# Shaping a minibinder against an AsnC family regulator

A phenylalanine projects from a β-strand of the target, an AsnC family transcriptional regulator, offering a partner both an aromatic ring to lean on and a backbone to pair with. Beside the strand lies a helical surface of mixed hydrophobic and charged side chains.

Target sequence: MKKIVKLDELDRRIVSELQQDGGLSNAELAERVGSTGPSCWRRVRQLEETGVLRATVRLADPRLLGHGVNVLCNVRLRNHDPETSRRFIDFIDSEARIMECYSMSGEWDYLMRVVASDVADYEDFLLHRLLTHPVVANAASHFALSIAKYKTALPIFTEH

Starting minibinder, 94 residues: SLFDLEIKDIGKGEDDILSKEDKKEITEKVKKILEEAKTLSELVERVMPVLLSFGGLTVEFDSDKGEMKFVVDGELEFVFKEKKNGSLDELFKQ

Structure prediction before any mutation:
Amino acid sequence: MKKIVKLDELDRRIVSELQQDGGLSNAELAERVGSTGPSCWRRVRQLEETGVLRATVRLADPRLLGHGVNVLCNVRLRNHDPETSRRFIDFIDSEARIMECYSMSGEWDYLMRVVASDVADYEDFLLHRLLTHPVVANAASHFALSIAKYKTALPIFTEH
Amino acid sequence: SLFDLEIKDIGKGEDDILSKEDKKEITEKVKKILEEAKTLSELVERVMPVLLSFGGLTVEFDSDKGEMKFVVDGELEFVFKEKKNGSLDELFKQ
Repeated sequence: MKKIVKLDELDRRIVSELQQDGGLSNAELAERVGSTGPSCWRRVRQLEETGVLRATVRLADPRLLGHGVNVLCNVRLRNHDPETSRRFIDFIDSEARIMECYSMSGEWDYLMRVVASDVADYEDFLLHRLLTHPVVANAASHFALSIAKYKTALPIFTEH
Repeated sequence: SLFDLEIKDIGKGEDDILSKEDKKEITEKVKKILEEAKTLSELVERVMPVLLSFGGLTVEFDSDKGEMKFVVDGELEFVFKEKKNGSLDELFKQ
């Protein structure tokens, strides 16, 4: 397990700013955090090398790309054999409509977020991909009516 | 029809999001779709949009029990039970 990286106050401010706008130049970043361009360049490089800062990507609007349906789907597998889990993970990796998948405590084995263009597209996924998969015993789909909050920036905790 | 249908009002009464008129309308539409649908896919394809037009929808499939359950706003429940000679897996493979 990787050790938690210790950040000084300037590093915390850098990470906070770059989580809001990953396109900032080192000069722009320096102005926002009260430092210099070279210092920010070095610190950002170090944060990338340690893995604290990951890839920079742009977010796309799912509705404008035609993803009109967003579903949270619970799944229960037929058993807990390691091969059963492996086969399910292979399925998750192969299915582009599955955006997230979490191993769960409690009654369900996994919770997935599934995107689809419309209800018929989700029906195709559900009936012809998920429920026909040999290791799947049960599924429960919960259609999201709207997204009240979607946030990628992780909170930066101060040391006490 | 492909399934036996059980319908349950599981709401809390006066505080429900769905009116009594809504529950009646939904029920009649679902019953008509069940009578007309010739395949599981057709049933699901026609029922889901109707239920979603009224509110939040939960859909559960249990292949071991041969059941699928639709719940609208946590207040109106439709349980489709396979007639006794099949499973959902068997119906999908027709």

All structures and changes in binding described here are computed, not measured.

In the starting model, the binder's second strand runs along target residues A137 to F143, the phenylalanine in question, while its second helix lies against target V119, E123, L127 and F143. Each candidate carries substitutions in the binder and is made from, and compared with, the best design so far, called the incumbent.

## The strand and helix around target F143

When L57F and V59A are modeled together, the complex is destabilized. Binder L57 rests against target F143, and the backbones of L57 and V59 hydrogen-bond to target F143 and S141, respectively. One side chain grows while the other shrinks, but the candidate cannot be placed reliably on the target, and this comparison does not separate their effects.

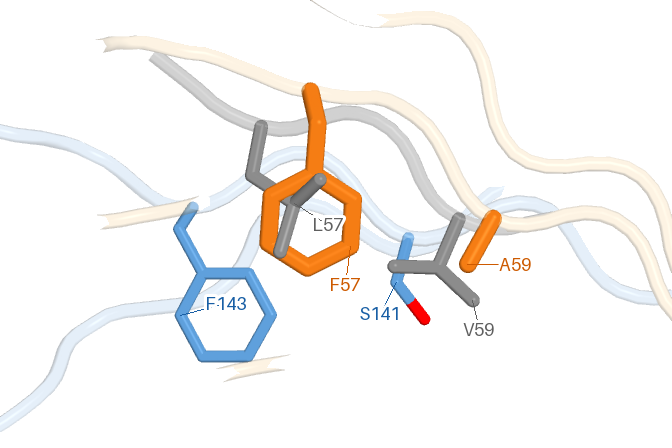
L57F and V59A beside target S141 and F143, with old side chains in gray, new ones in orange and target residues in blue. Here and below, any dashes link polar atoms that lie close in one sampled model; a bond that most other predictions lack is treated as absent in the text.

When it comes to L57V, predicted binding gets worse. Valine is shorter than leucine and may fail to reach the ring of target F143, although the candidate's geometry is too uncertain to confirm this.

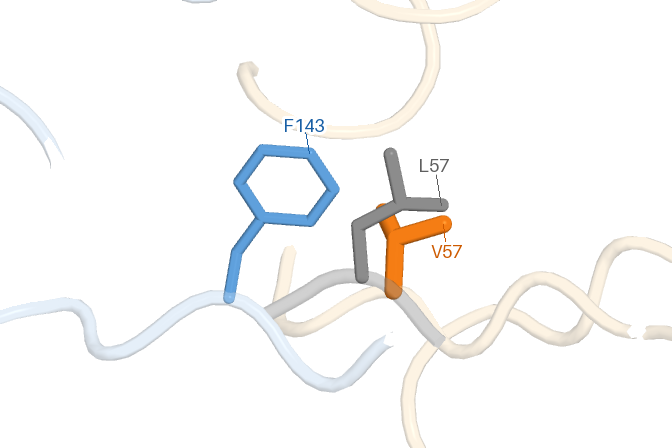
L57V beside target F143.

Under M48Y, modeled binding is impaired. Binder M48 extends from the second helix to touch target V119 and F143. No dependable structure emerges, but a rigid tyrosine ring plausibly fits this space less well than flexible methionine.

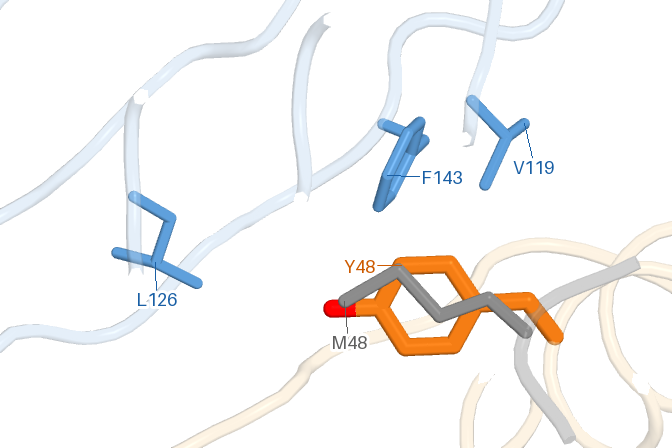
M48Y with target V119, L126 and F143.

Incorporating E45Q is expected to leave affinity about the same. Binder E45 lies against target E123, bringing like charges together. Glutamine's placement is unresolved, but the result suggests that removing the negative charge is not enough to help this design.

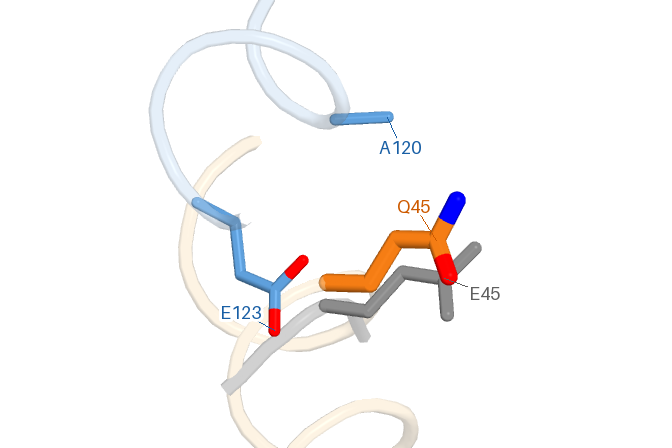
E45Q near target A120 and E123.

## Along the paired strands and into the loop

With T58I, the binder likely ranks alongside the incumbent. Binder T58 both touches and hydrogen-bonds to target H142. Isoleucine gives up the hydroxyl and adds hydrophobic bulk, and without a trustworthy pose it is unclear whether these changes offset each other.

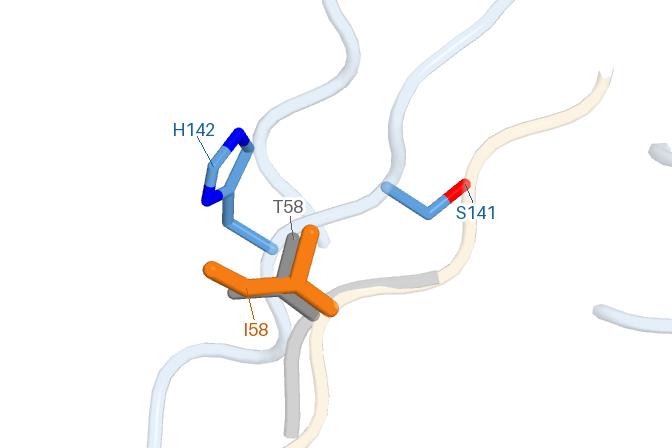
T58I with target S141 and H142.

Modeling L57A destabilizes the complex. The candidate's position is uncertain, but alanine removes most of the side chain that meets target F143, so lost packing is a reasonable inference.

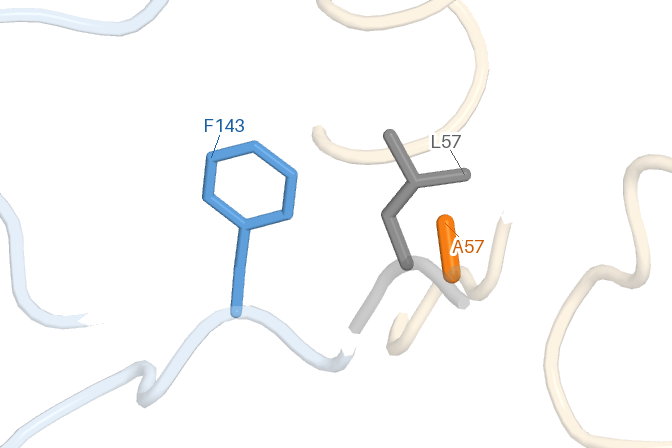
L57A beside target F143.

As for F61L, computed binding gets worse. Binder F61 reaches from the strand to a hydrophobic patch of target L126, L127 and L131. Leucine keeps the nonpolar character but changes the shape, which may suit this setting poorly. No reliable structure is available to test that reading.

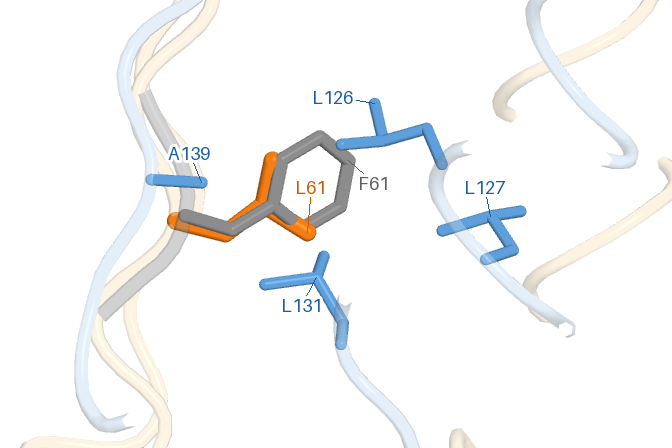
F61L with target L126, L127, L131 and A139.

Binding under D62I is predicted to be impaired. Binder D62 hydrogen-bonds to target N138, which an isoleucine side chain cannot do. Losing that polar partnership may explain the result, though the new contacts are undetermined.

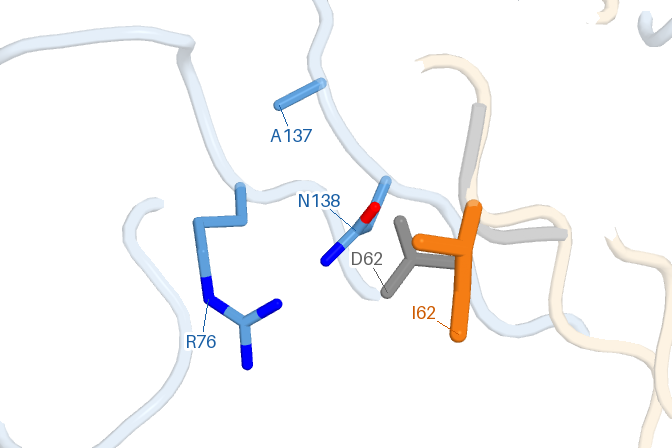
D62I near target R76, A137 and N138.

Incorporating L57F alone is expected to reduce affinity, so this substitution is unfavorable even without V59A. An aromatic ring beside target F143 might seem an attractive replacement for leucine, but rings need room and a suitable angle, and the model settles on no convincing arrangement.

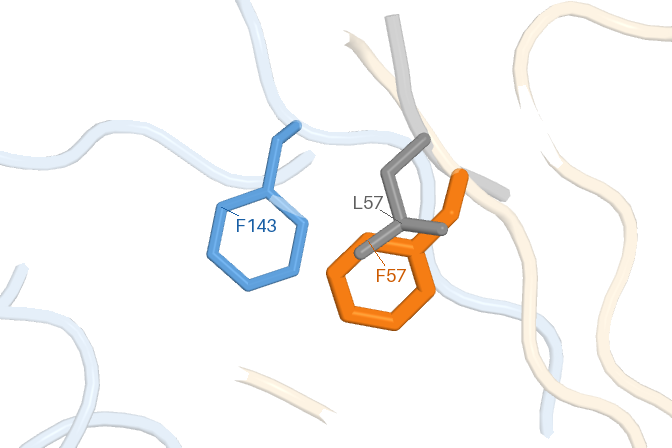
L57F beside target F143.

With D64E, the binder likely ranks level with the incumbent. Binder D64, in the loop after the strand, forms a salt bridge with target R78, whereas the longer glutamate holds no consistent contact. The bridge therefore seems to contribute little here, and the starting design remains the incumbent.

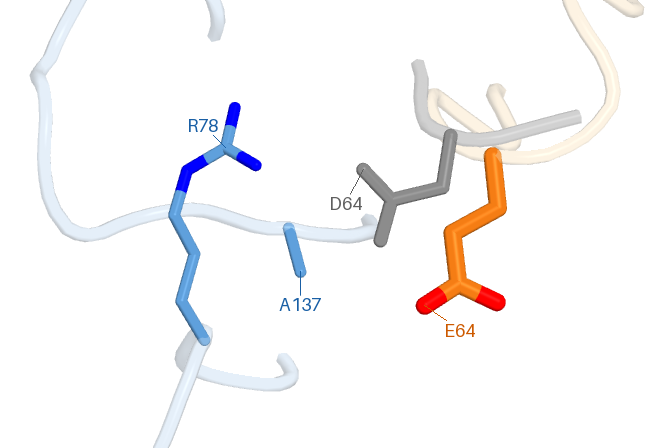
D64E near target R78 and A137.

When T58V is modeled, the complex is greatly stabilized, and this candidate becomes the incumbent. Valine replaces threonine's hydroxyl with a methyl group, losing the hydrogen bond to target H142 while still resting against it. Because isoleucine brings no comparable gain, hydrophobicity alone is an inadequate explanation. The position probably favors a nonpolar, strand-forming side chain of about threonine's size.

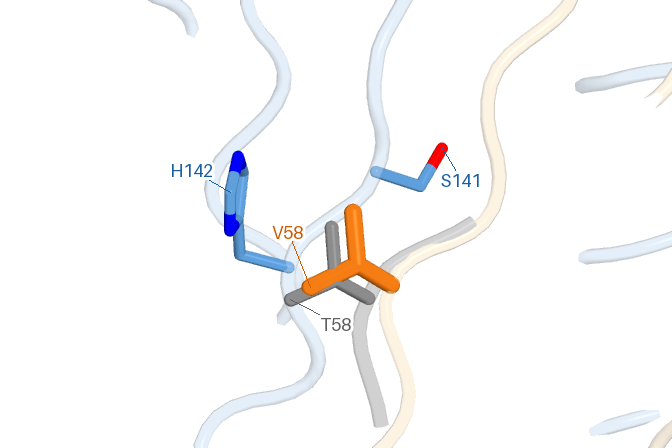
T58V with target S141 and H142.

## The polar margins of the site

Turning to E45R, predicted binding gets better, and the substitution is carried forward with V58. Where glutamate faced a like charge, arginine forms a salt bridge with target E123 and also touches target A120. Opposite charge and longer reach may supply what glutamine could not, although E45Q was assessed in an earlier background.

Other contacts shift as well. Binder S41 gains a hydrogen bond to target E123, and binder P49 and F92 meet target V119 and T132, respectively, while binder D62 eases away from target N138.

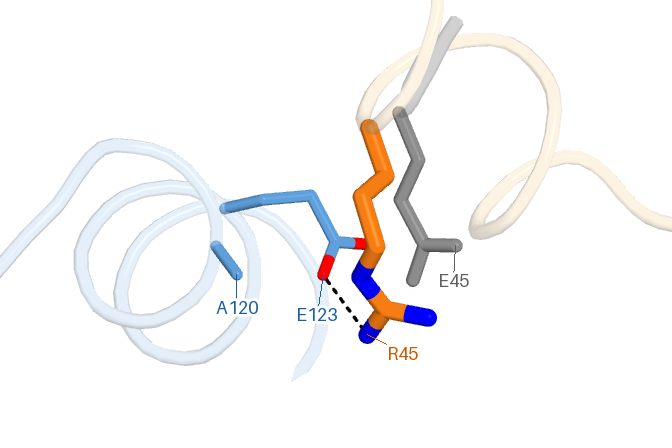
E45R near target A120 and E123.

Under S63K, modeled binding is improved, and K63 joins the incumbent. Serine in the preceding design contacts only target A137. Lysine keeps the backbone pairing there, lies along target L131, V136 and A137, and hydrogen-bonds to the backbone of target L131, H133 and V136.

A lysine amino group suits exposed carbonyl oxygens, and this benefit apparently outweighs the nearby positive charge of target R78. Binder F61 also regains contact with target L126 and L127, as does binder D62 with target N138.

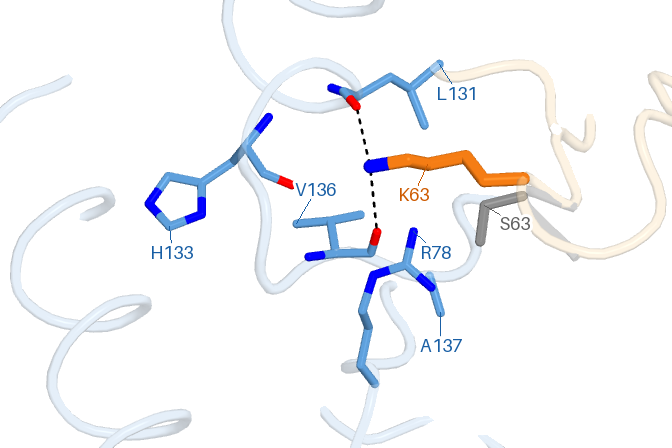
S63K with target R78, L131, H133, V136 and A137.

## Target F143 and the leucine patch

Incorporating L57V into this incumbent is expected to reduce affinity. Valine retains the backbone hydrogen bond to target F143 but no longer nestles against that residue, and binder R45 and M48 lose their packing against target E123. This supports the earlier inference that strand pairing cannot make up for a side chain that falls short.

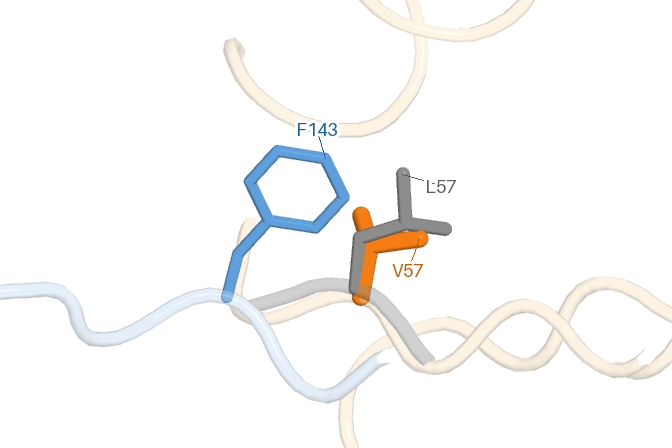
L57V beside target F143.

With F61I, the binder likely ranks alongside the incumbent, which stays in place. Isoleucine keeps the contact with target L131 and the backbone bond to target A139, but gives up target L126 and L127. Binder K63 also loses its packing against target V136.

New polar contacts may compensate, as binder E60 hydrogen-bonds to target N138 and binder D62 forms a salt bridge with target R76. The β-branched isoleucine may also suit a strand better than leucine does, but the different backgrounds limit that comparison.

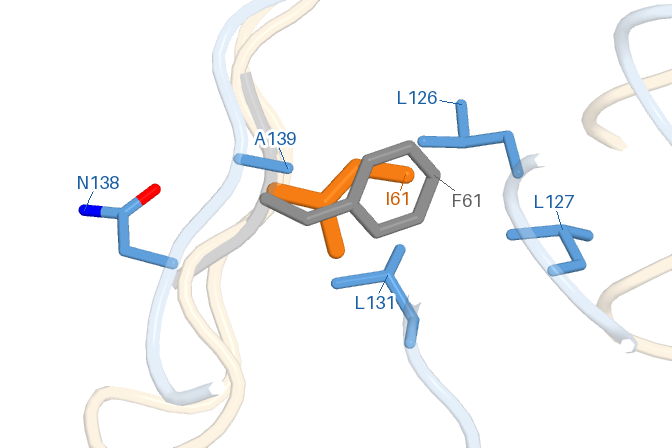
F61I with target L126, L127, L131, N138 and A139.

When P49E and F61I are modeled together, the complex is stabilized, and both enter the incumbent. Binder E49 touches target V119 just as proline did, and I61 again keeps only L131 of the target's leucine patch. Binder S41 and E60 gain hydrogen bonds to target H128 and N138, respectively. Meanwhile, binder R45 loses its salt bridge to target E123, and K63 its packing against target V136.

Since F61I alone makes little difference, the gain points to P49E, by itself or in combination. The contacts offer no clear explanation. One possibility is a more regular second helix, because glutamate restores the backbone amide hydrogen that proline lacks.

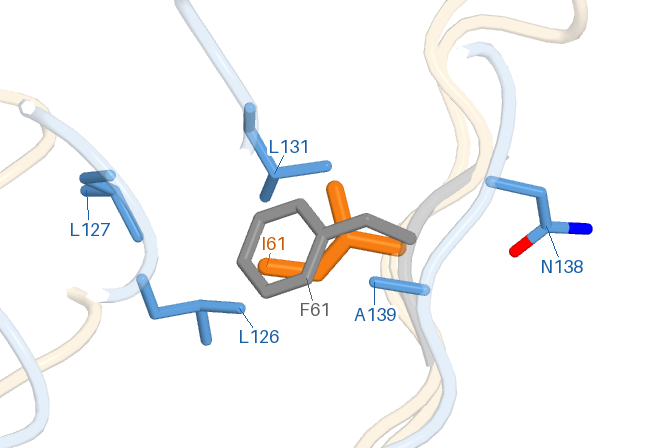
F61I with target L126, L127, L131, N138 and A139.

In the case of L57Y, predicted binding gets far worse. Tyrosine still touches target F143, but the backbone hydrogen bond disappears. Binder L52 also loses F143, while binder M48 picks up target Y122. The bulky ring probably pries this end of the strand away, a reading consistent with the result for phenylalanine.

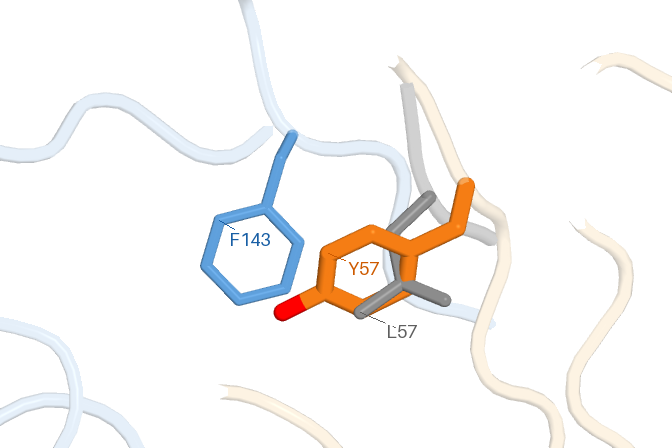
L57Y beside target F143.

Under I61K and F92Q together, computed binding is impaired. Lysine preserves the contact with target L131 and the backbone bond to target A139, but brings a charge to a hydrophobic patch. Binder F92, on the third helix, covers target L127 and L131, whereas glutamine finds no lasting partner.

Binder D62 also loses its hold on target N138, although binder K63 recovers its packing against target V136. Poorer coverage of the leucines is a plausible cause, but neither substitution is isolated, and neither is kept.

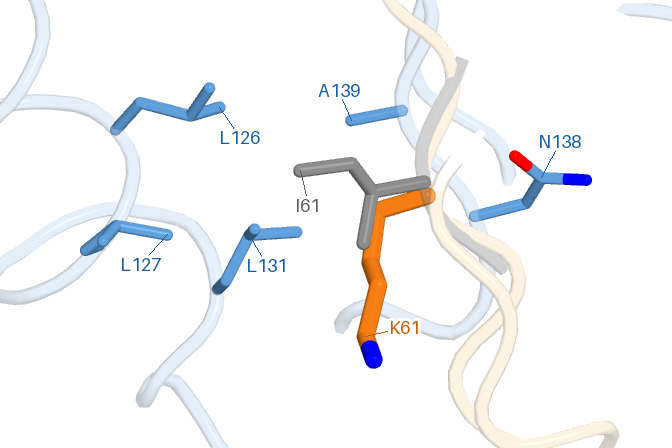
I61K with target L126, L127, L131, N138 and A139.

## The interface as a whole

The best design carries E45R, P49E, T58V, F61I and S63K. It is predicted to bind far better than the starting design, and its interface is modeled with confidence.

Final sequence: SLFDLEIKDIGKGEDDILSKEDKKEITEKVKKILEEAKTLSELVRRVMEVLLSFGGLVVEIDKDKGEMKFVVDGELEFVFKEKKNGSLDELFKQ

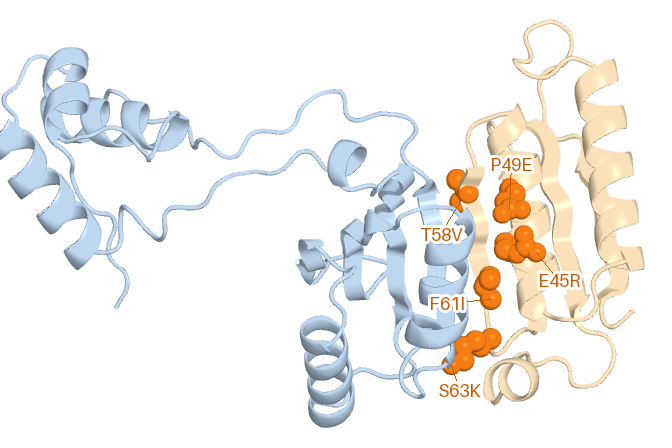
The final complex, with the target in pale blue, the binder in pale orange and side chains that differ from the start as orange spheres.

The predictions favor a binder that pairs its backbone with the target's strand, using positions 57, 59, 61 and 63 against target F143, S141, A139 and A137. Binder position 57 calls for leucine, since the shorter and the aromatic replacements all fare worse. Position 58 favors compact valine against target H142, and position 62 prefers aspartate to isoleucine beside target N138. At position 63, lysine has the reach to engage the target's loop backbone.

Over the target's leucine patch, the models favor hydrophobic cover from isoleucine or phenylalanine at binder position 61, together with phenylalanine at 92. On the binder's second helix, they favor flexible methionine at 48, arginine at 45 facing target E123, and glutamate in place of proline at 49, at least alongside I61. The changes to avoid are aromatic rings crowded against target F143, side chains too short to reach it, and the joint replacement of binder residues 61 and 92 with polar ones.